Q: The target is a Synechococcaceae protein containing an RNA polymerase sigma-70 region 2 domain, and the binder is a nanobody.

Target sequence: MHPSVRQWLERSRRHAPLPKRTVLELARTIQCWQQHPAGPAQAPRAIQQRGLRARDRLVRHNLALVGFTWRKQHSGLSPEDAATADALQEAALNLLRAAEKFDPTRGYRFSTYASFWIRRGLLRFCQRDRRCIAFPREQAALVLKAEQLSEERMRCNGIGPSLSWLAAQLSTRKQPIAPAQLEALIRSWNHTQTCSIEAFAF

Starting nanobody: EVQLVESGGGVVQPGGSLRLSCAASGFTFNDHRMYWYRQAAGIERELIATINSDGSAYYVDSVKGRFTISRDNSENTMYLQMNSLRAEDTGLYYCARDSELLPFLLYWGQGTLVTVSS

Backbone model:
């Protein structure tokens, strides 16, 4: 294992997991900042600082989840490569975004929600740095749009979408998309299964 | 293909009870978090209960103490026991499964109607 990767993983384990009650308290403090009526950048300084400290604490005590997700789902990030430490760090920045967006009232545990963000950060680093099998650019853009629409629907309506709803939103005059095609594309993006390019041709 | 089929809806008097079922197929049921949602007329669907693969459960405040979510992994079925039913519990009840594909993306059932009327 490269020394930079070892050092990153050791540092990520310095803080014990937080009690569930503490996670909820931190999440509410972060939401007070992130959902402030004036917006997060214009919120009173005390609210911003409390929100930032709460976010950093939630992230620090969950950094081990980055290494766990990398070991479970990595596909081009060798432990012998120094660049893997950079990928882990970028995934930790996505964990920061997960902490900012997490709503504890939606029935998800933070670790479950955060794992999607961490995996996304690792995959985007691989694709940008050419360390993973190349994923077709149009298809990657479609998956990223699907993620944005899913998050927006939860934010605006408080309910998760269906594949049928997402497929309808993503279909265009040029390219209708069946729900089964969208599912197969997302699975291939998530490295759960490789699908042929013809199966994703819209 | 993932299929979720709700059953057990019907007409019941206030204070009565119903047991809803959600039969699941096309996936390994044991590994998935399951949800119950409901939709009253003119209102968006709302989460009412969640059950994790380990059987741990979460309830919204409006149903705590009256509703019980459970699962039978050997029968690939989730249940919702509804007691002390009220008129405001009237609506379509949907089961849903975490897709684990994207954040918040769910597989949905077709719904079963519950009517609470005197």
């Amino acid at each position: 294992m490269h020394p930079s990767v070892r050092q990153w993983l050791e540092r990520s384990r310095r803080h014990a997991p937080l009690p569930k009650r503490t996670v909820l308290e931190l999440a509410r403090t972060i939401q007070c900042w992130q959902q402030h009526p004036a917006g997060p950048a214009q919120a009173p300084r005390a609210i911003q600082q409390r929100g930032l400290r709460a976010r950093d604490r939630l992230v620090r005590h969950n950094l081990a989840l980055v290494g766990f997700t990398w070991r479970k789902q990595h596909s081009g990030l060798s432990p012998e490569d120094a660049a893997t430490a950079d990928a882990l760090q970028e995934a930790a920045l996505n964990l920061l975004r997960a902490a900012e967006k997490f709503d504890p009232t939606r029935g998800y545990r933070f670790s479950t929600y955060a794992s999607f963000w961490i995996r996304r950060g690792l995959l985007r680093f691989c694709q940008r740095d050419r360390r993973c099998i190349a994923f077709p650019r149009e298809q990657a853009a479609l998956v990223l749009k699907a993620e944005q629409l899913s998050e927006e629907r939860m934010r605006c309506n408080g309910i998760g979408p269906s594949l049928s709803w997402l497929a309808a939103q993503l279909s265009t005059r040029k390219q209708p998309i069946a729900p089964a095609q969208l599912e197969a594309l997302i699975r291939s993006w998530n490295h759960t299964q490789t699908c042929s390019i013809e199966a994703f041709a819209f | 293909e993932v299929q979720l089929v709700e059953s057990g809806g019907g007409v019941v008097q206030p204070g009565g009870s119903l047991r809803l079922s959600c039969a699941a197929s096309g996936f390994t049921f044991n590994d998935h978090r399951m949800y119950w949602y409901r939709q009253a007329a003119g209102i968006e669907r709302e989460l009412i209960a969640t059950i994790n693969s380990d059987g741990s459960a979460y309830y919204v405040d409006s149903v705590k103490g009256r509703f019980t979510i459970s699962r039978d992994n050997s029968e690939n079925t989730m249940y919702l026991q509804m007691n002390s039913l009220r008129a405001e519990d009237t609506g379509l009840y949907y089961c849903a499964r975490d897709s684990e594909l994207l954040p918040f993306l769910l597989y949905w059932g077709q719904g079963t109607l519950v009517t609470v009327s005197s």

What is the site like?

A: It spans several helices and two loops, mixing hydrophobic and charged side chains. All structures and outcomes here are predictions, not experimental results. Numbering is sequential along each chain, not by an antibody scheme.

Q: In the binder's CDR3, Glu100 grazes target Phe116 and Asn190, while Pro103 rests on Phe116 and makes a backbone hydrogen bond to target Ser150. Would E100F with P103M leave binding unaffected?

A: No, predicted binding drops sharply. No reliable pose emerges, so neither mutation can be singled out.

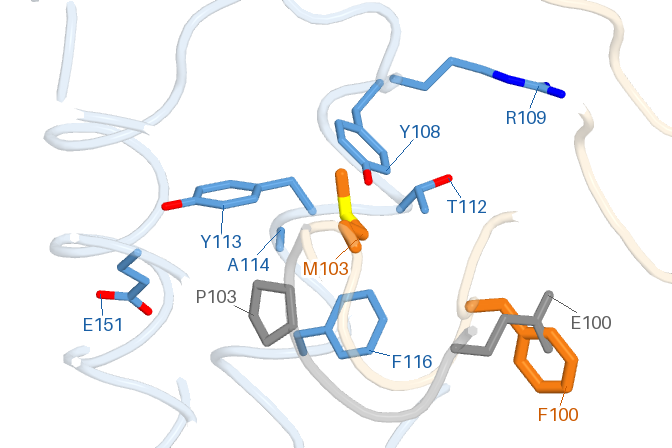
E100F and P103M overlaid on the earlier pose, with old side chains gray, new ones orange, and target residues including Tyr113 and Phe116 blue. The close-ups each come from a single predicted structure, whose polar contacts are dashed; the description keeps to bonds found in a majority of the models.

Q: Binder Leu102 contacts target Ala146, Glu147 and Ile186. What is the verdict on L102M, together with E100D at the lightly engaged Glu100?

A: Favourable: predicted binding goes up, and this variant becomes the current lead. Met102 keeps those partners and Asp100 brushes target Asn190. Elsewhere some contacts go and others appear, including a hydrogen bond from binder Tyr58 to target Thr105's backbone. This comparison cannot separate the mutations.

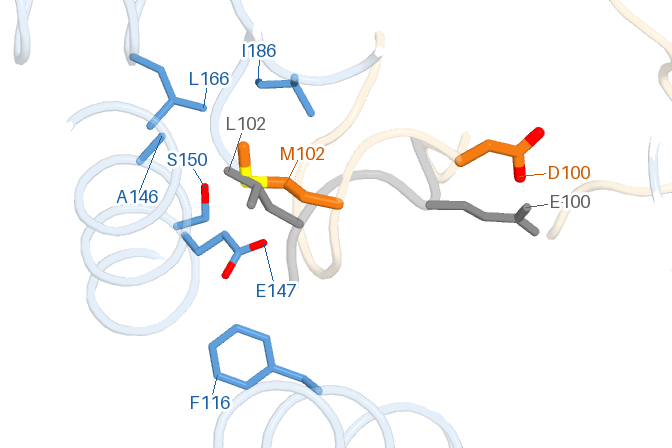
L102M and E100D with target Phe116, Ala146, Glu147 and Ile186.

Q: Binder Leu106 lies against target Gly160 and shares a backbone hydrogen bond with Pro161. How does L106N affect affinity?

A: Computed affinity decreases. Both contacts survive, but binder Met102 loses target Ile186 and binder Leu47 loses target Arg106. A polar amide may sit less well against this loop.

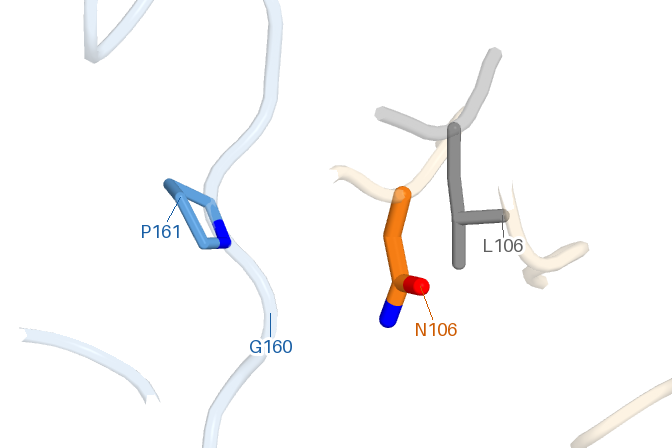
L106N with target Gly160 and Pro161.

Q: Binder Leu101 touches target Leu163, Glu183, Ile186 and Arg187, and its backbone bonds to Asn190. How do you rate L101N?

A: Harmful, by the prediction. Asparagine only skims target Ile186, Arg187 and Asn190. Leucine probably suits the nonpolar surface there, which includes the carbon stems of charged residues.

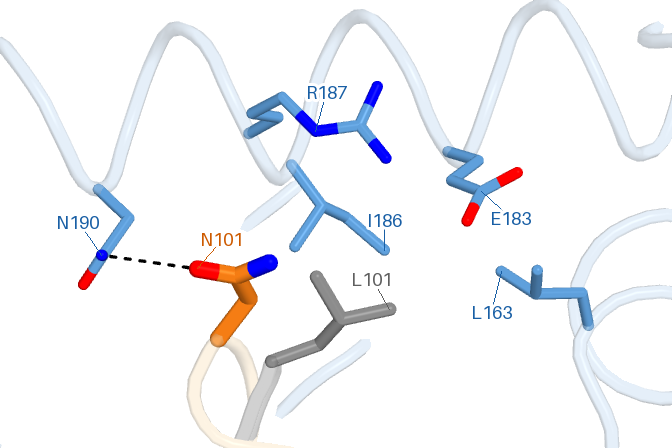
L101N with target Leu163, Glu183, Ile186, Arg187 and Asn190.

Q: In CDR2, Ser56 hydrogen-bonds to target Arg109. Does S56I raise, lower or preserve binding?

A: It lowers modelled binding. Isoleucine finds no lasting contact, and binder Tyr58 loses target Thr105 and Gly107. Serine's hydroxyl apparently helps hold this edge in place.

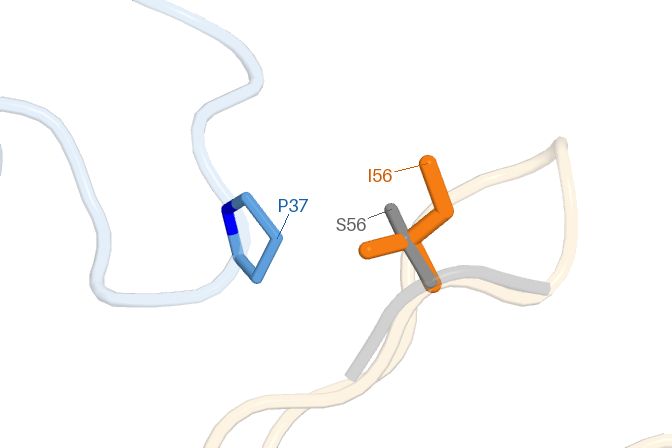
S56I with target Pro37, the earlier binder overlaid on the new pose.

Q: Binder Phe104 nestles among target Tyr108, Tyr113, Phe116, Ser150, Glu151 and Met154, and binder Leu105 meets target Ser162 and Leu163. Does the F104M, L105K variant gain or lose affinity against the current lead?

A: It is predicted to lose a great deal, with no dependable pose. Removing a well-surrounded aromatic ring or adding a charge could each be responsible.

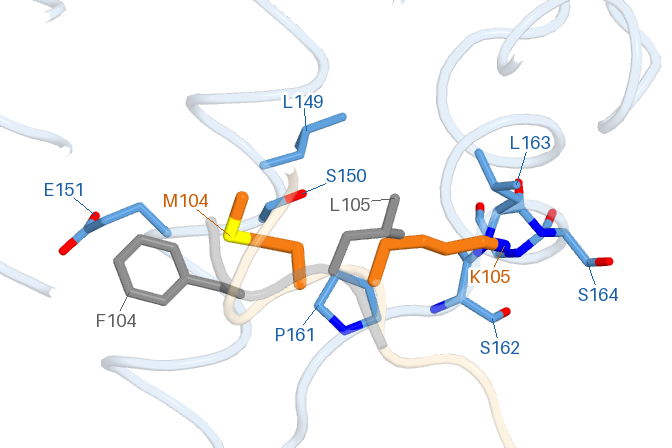
F104M and L105K overlaid on the earlier pose, with target Ser150, Glu151, Ser162 and Leu163.

Q: Back at binder Leu106, beside target Gly160 and Pro161, is it true that L106V leaves binding unchanged?

A: No, binding is expected to drop. The local contacts persist, but the pose shifts, and binder Leu47 and Tyr58 lose target Arg106 and Thr105, respectively. Since asparagine also falls short, leucine's shape may matter as well as its hydrophobicity.

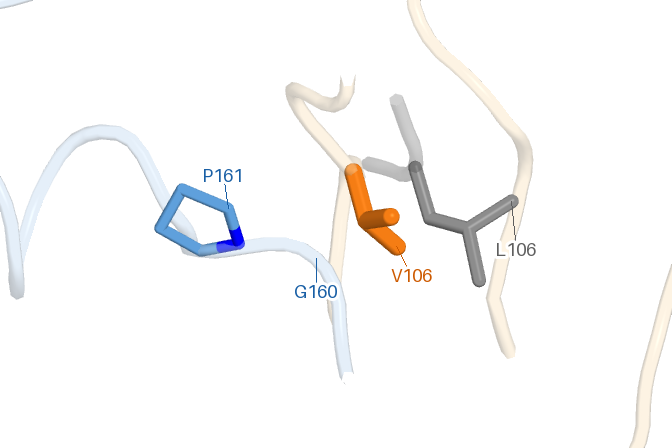
L106V with target Gly160 and Pro161, the earlier binder overlaid on the new pose.

Q: What verdict does L105N get, replacing the leucine that touches target Ser162 and Leu163?

A: Strongly unfavourable: computed binding falls steeply, and the binder cannot be placed with confidence. Asparagine is near leucine in size, so polarity is a likely cause.

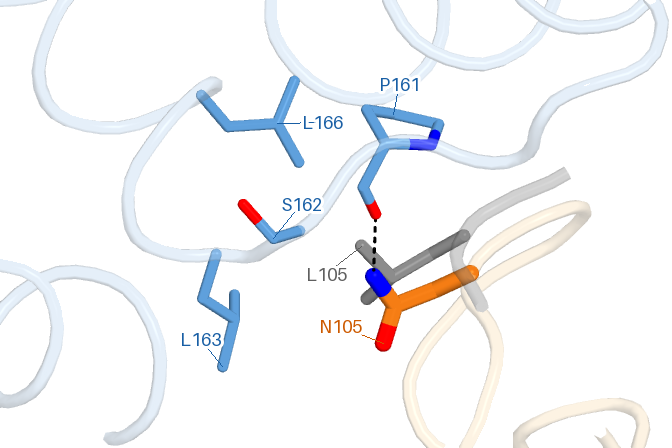
L105N with target Pro161, Ser162, Leu163 and Leu166.

Q: At that same leucine, what does L105R do to affinity?

A: Predicted affinity decreases greatly, again without a trustworthy pose. Arginine's length and charge probably fit poorly beside target Leu163.

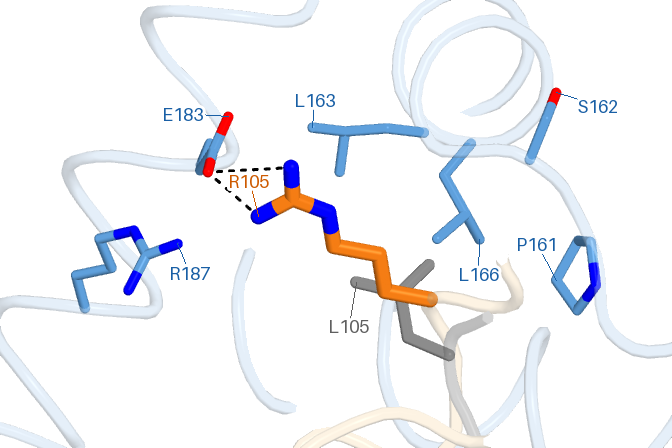
L105R with target Ser162, Leu163, Leu166, Glu183 and Arg187.

Q: In the current lead, Pro103 contacts target Phe116 and Arg119. How does P103T rate?

A: Beneficial, according to the prediction, and it is carried forward. Threonine keeps Phe116 but not Arg119, while binder Leu105 gains target Leu166. Removing proline's backbone constraint may let the loop settle better.

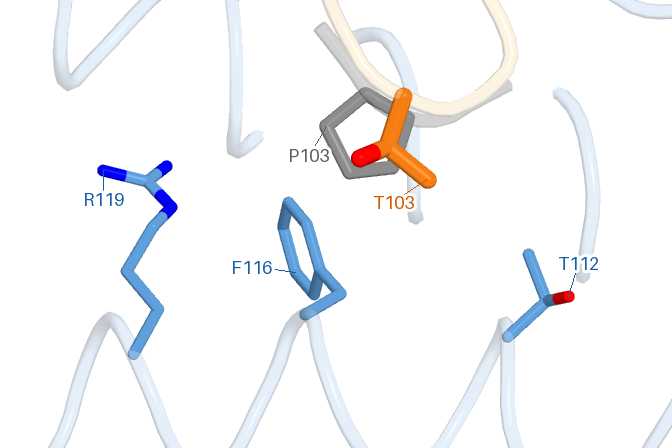
P103T with target Thr112, Phe116 and Arg119.

Q: In CDR1, Arg33 hydrogen-bonds to target Gly107's backbone, and binder Leu105 now touches target Ser162, Leu163 and Leu166. Does R33L with L105I raise, lower or preserve binding?

A: It lowers predicted binding severely, leaving no convincing pose. Leucine's side chain cannot supply that hydrogen bond, and isoleucine branches closer to the backbone. Either change could be at fault.

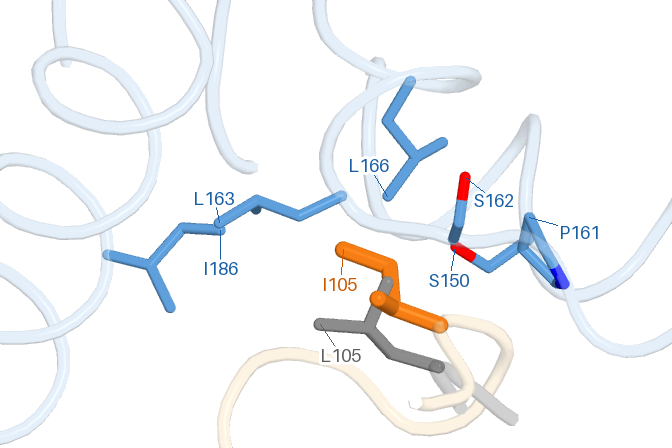
L105I overlaid on the earlier pose, with target Ser162, Leu163 and Leu166.

Q: Binder Leu101 now leans on target Glu183 and Arg187, keeping its backbone bond to Asn190. Does L101E gain or lose affinity?

A: It loses heavily in the model, and its pose is uncertain. Repulsion from target Glu183 may add to the loss of nonpolar contact seen with asparagine.

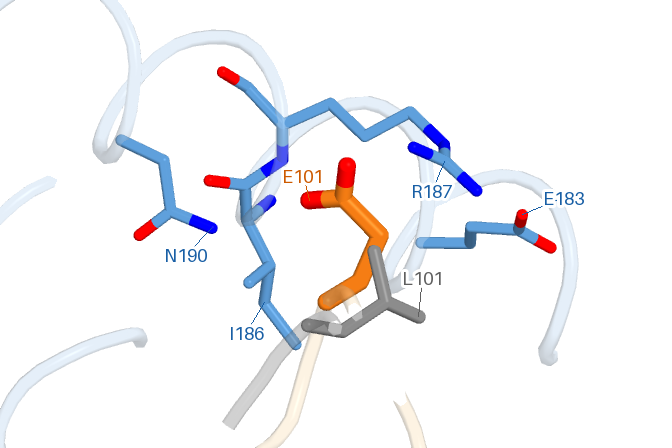
L101E overlaid on the earlier pose, with target Glu183, Ile186, Arg187 and Asn190.

Q: Binder Met102 sits against target Ala146, Glu147 and Ile186. Would the reversion M102L leave binding unaffected?

A: Yes, predicted binding is essentially unaffected, and the current lead keeps methionine. Leucine reaches the same partners. This hints that E100D drove the earlier paired gain, although position 103 has changed since.

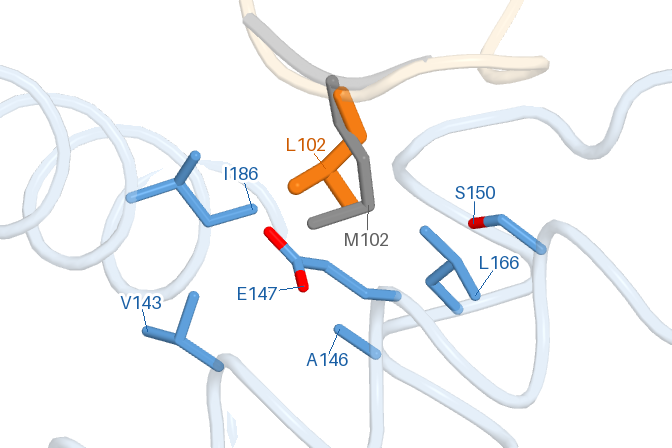
M102L with target Ala146, Glu147 and Ile186.

Q: Binder His32 has no stable target contact, and binder Asn52 only just reaches target Arg109. What is the verdict on H32N with N52D?

A: Favourable: modelled binding goes up, and both mutations join the current lead. Asp52 forms a salt bridge with Arg109, while Asn32 stays unengaged. Binder Asp100 also gains a salt bridge to target Arg187. Charge pairing is a plausible reason, though neither mutation is isolated.

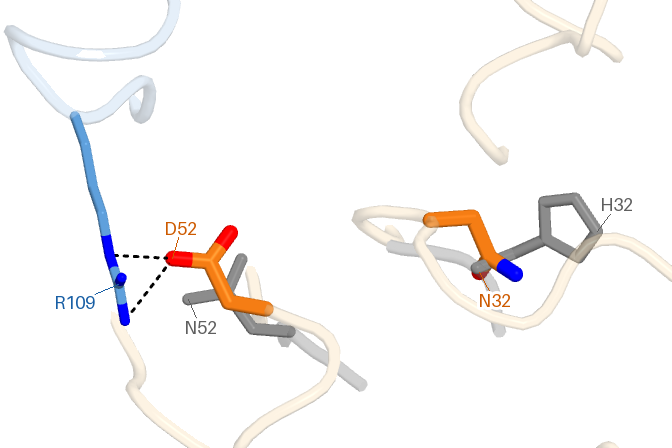
N52D and H32N with target Arg109.

Q: With binder Asp52 paired to target Arg109 and binder Thr103 against target Phe116, what do D52N and T103P together do to affinity?

A: Computed affinity decreases. Proline still touches Phe116, but the salt bridge fades to a glancing contact. That loss, proline's rigidity or both may outweigh the relief of binder Arg33 no longer sitting close to target Arg109.

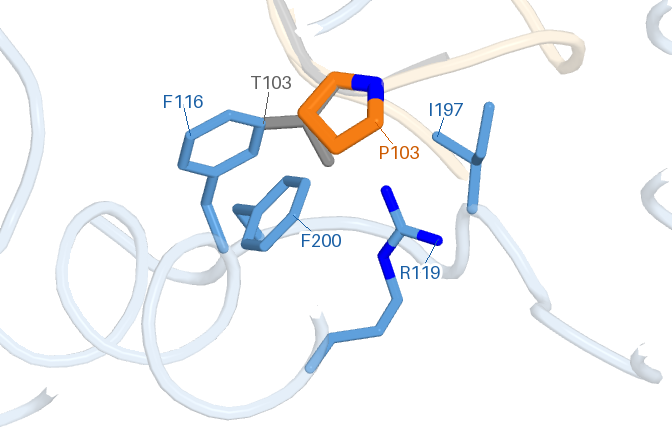
T103P with target Phe116 and Arg119.

Q: Which design is best overall?

A: The variant carrying H32N, N52D, E100D, L102M and P103T. It is predicted to bind far better than the start, with a confidently modelled interface.

Final sequence: EVQLVESGGGVVQPGGSLRLSCAASGFTFNDNRMYWYRQAAGIERELIATIDSDGSAYYVDSVKGRFTISRDNSENTMYLQMNSLRAEDTGLYYCARDSDLMTFLLYWGQGTLVTVSS

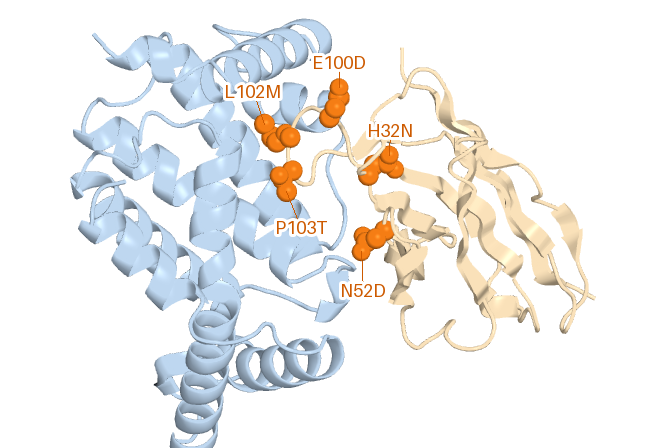
The final complex, with the target pale blue, the binder pale orange and side chains that differ from the start as orange spheres.

Q: What does this target want from a binder?

A: The predictions favor a hydrophobic CDR3 core: Leu101 against target Ile186 and its neighbours, methionine or leucine at 102, Leu105 by target Leu163 and Leu166, and Leu106 along target Gly160 and Pro161. Binder Phe104 fills a partly aromatic pocket, though it is never changed alone, and threonine is preferred to proline at 103. Framework Tyr37 and Trp108 cover target Ile159.

Around that core, they favor acidic or hydrogen-bonding partners for the target's arginines: binder Asp52, Asp54 and Ser56 for Arg109, and binder Asp100 for Arg187. They disfavor polar or charged replacements at binder positions 101 and 105, asparagine or valine at 106, and trading the hydroxyl at 56 for a bulky nonpolar group.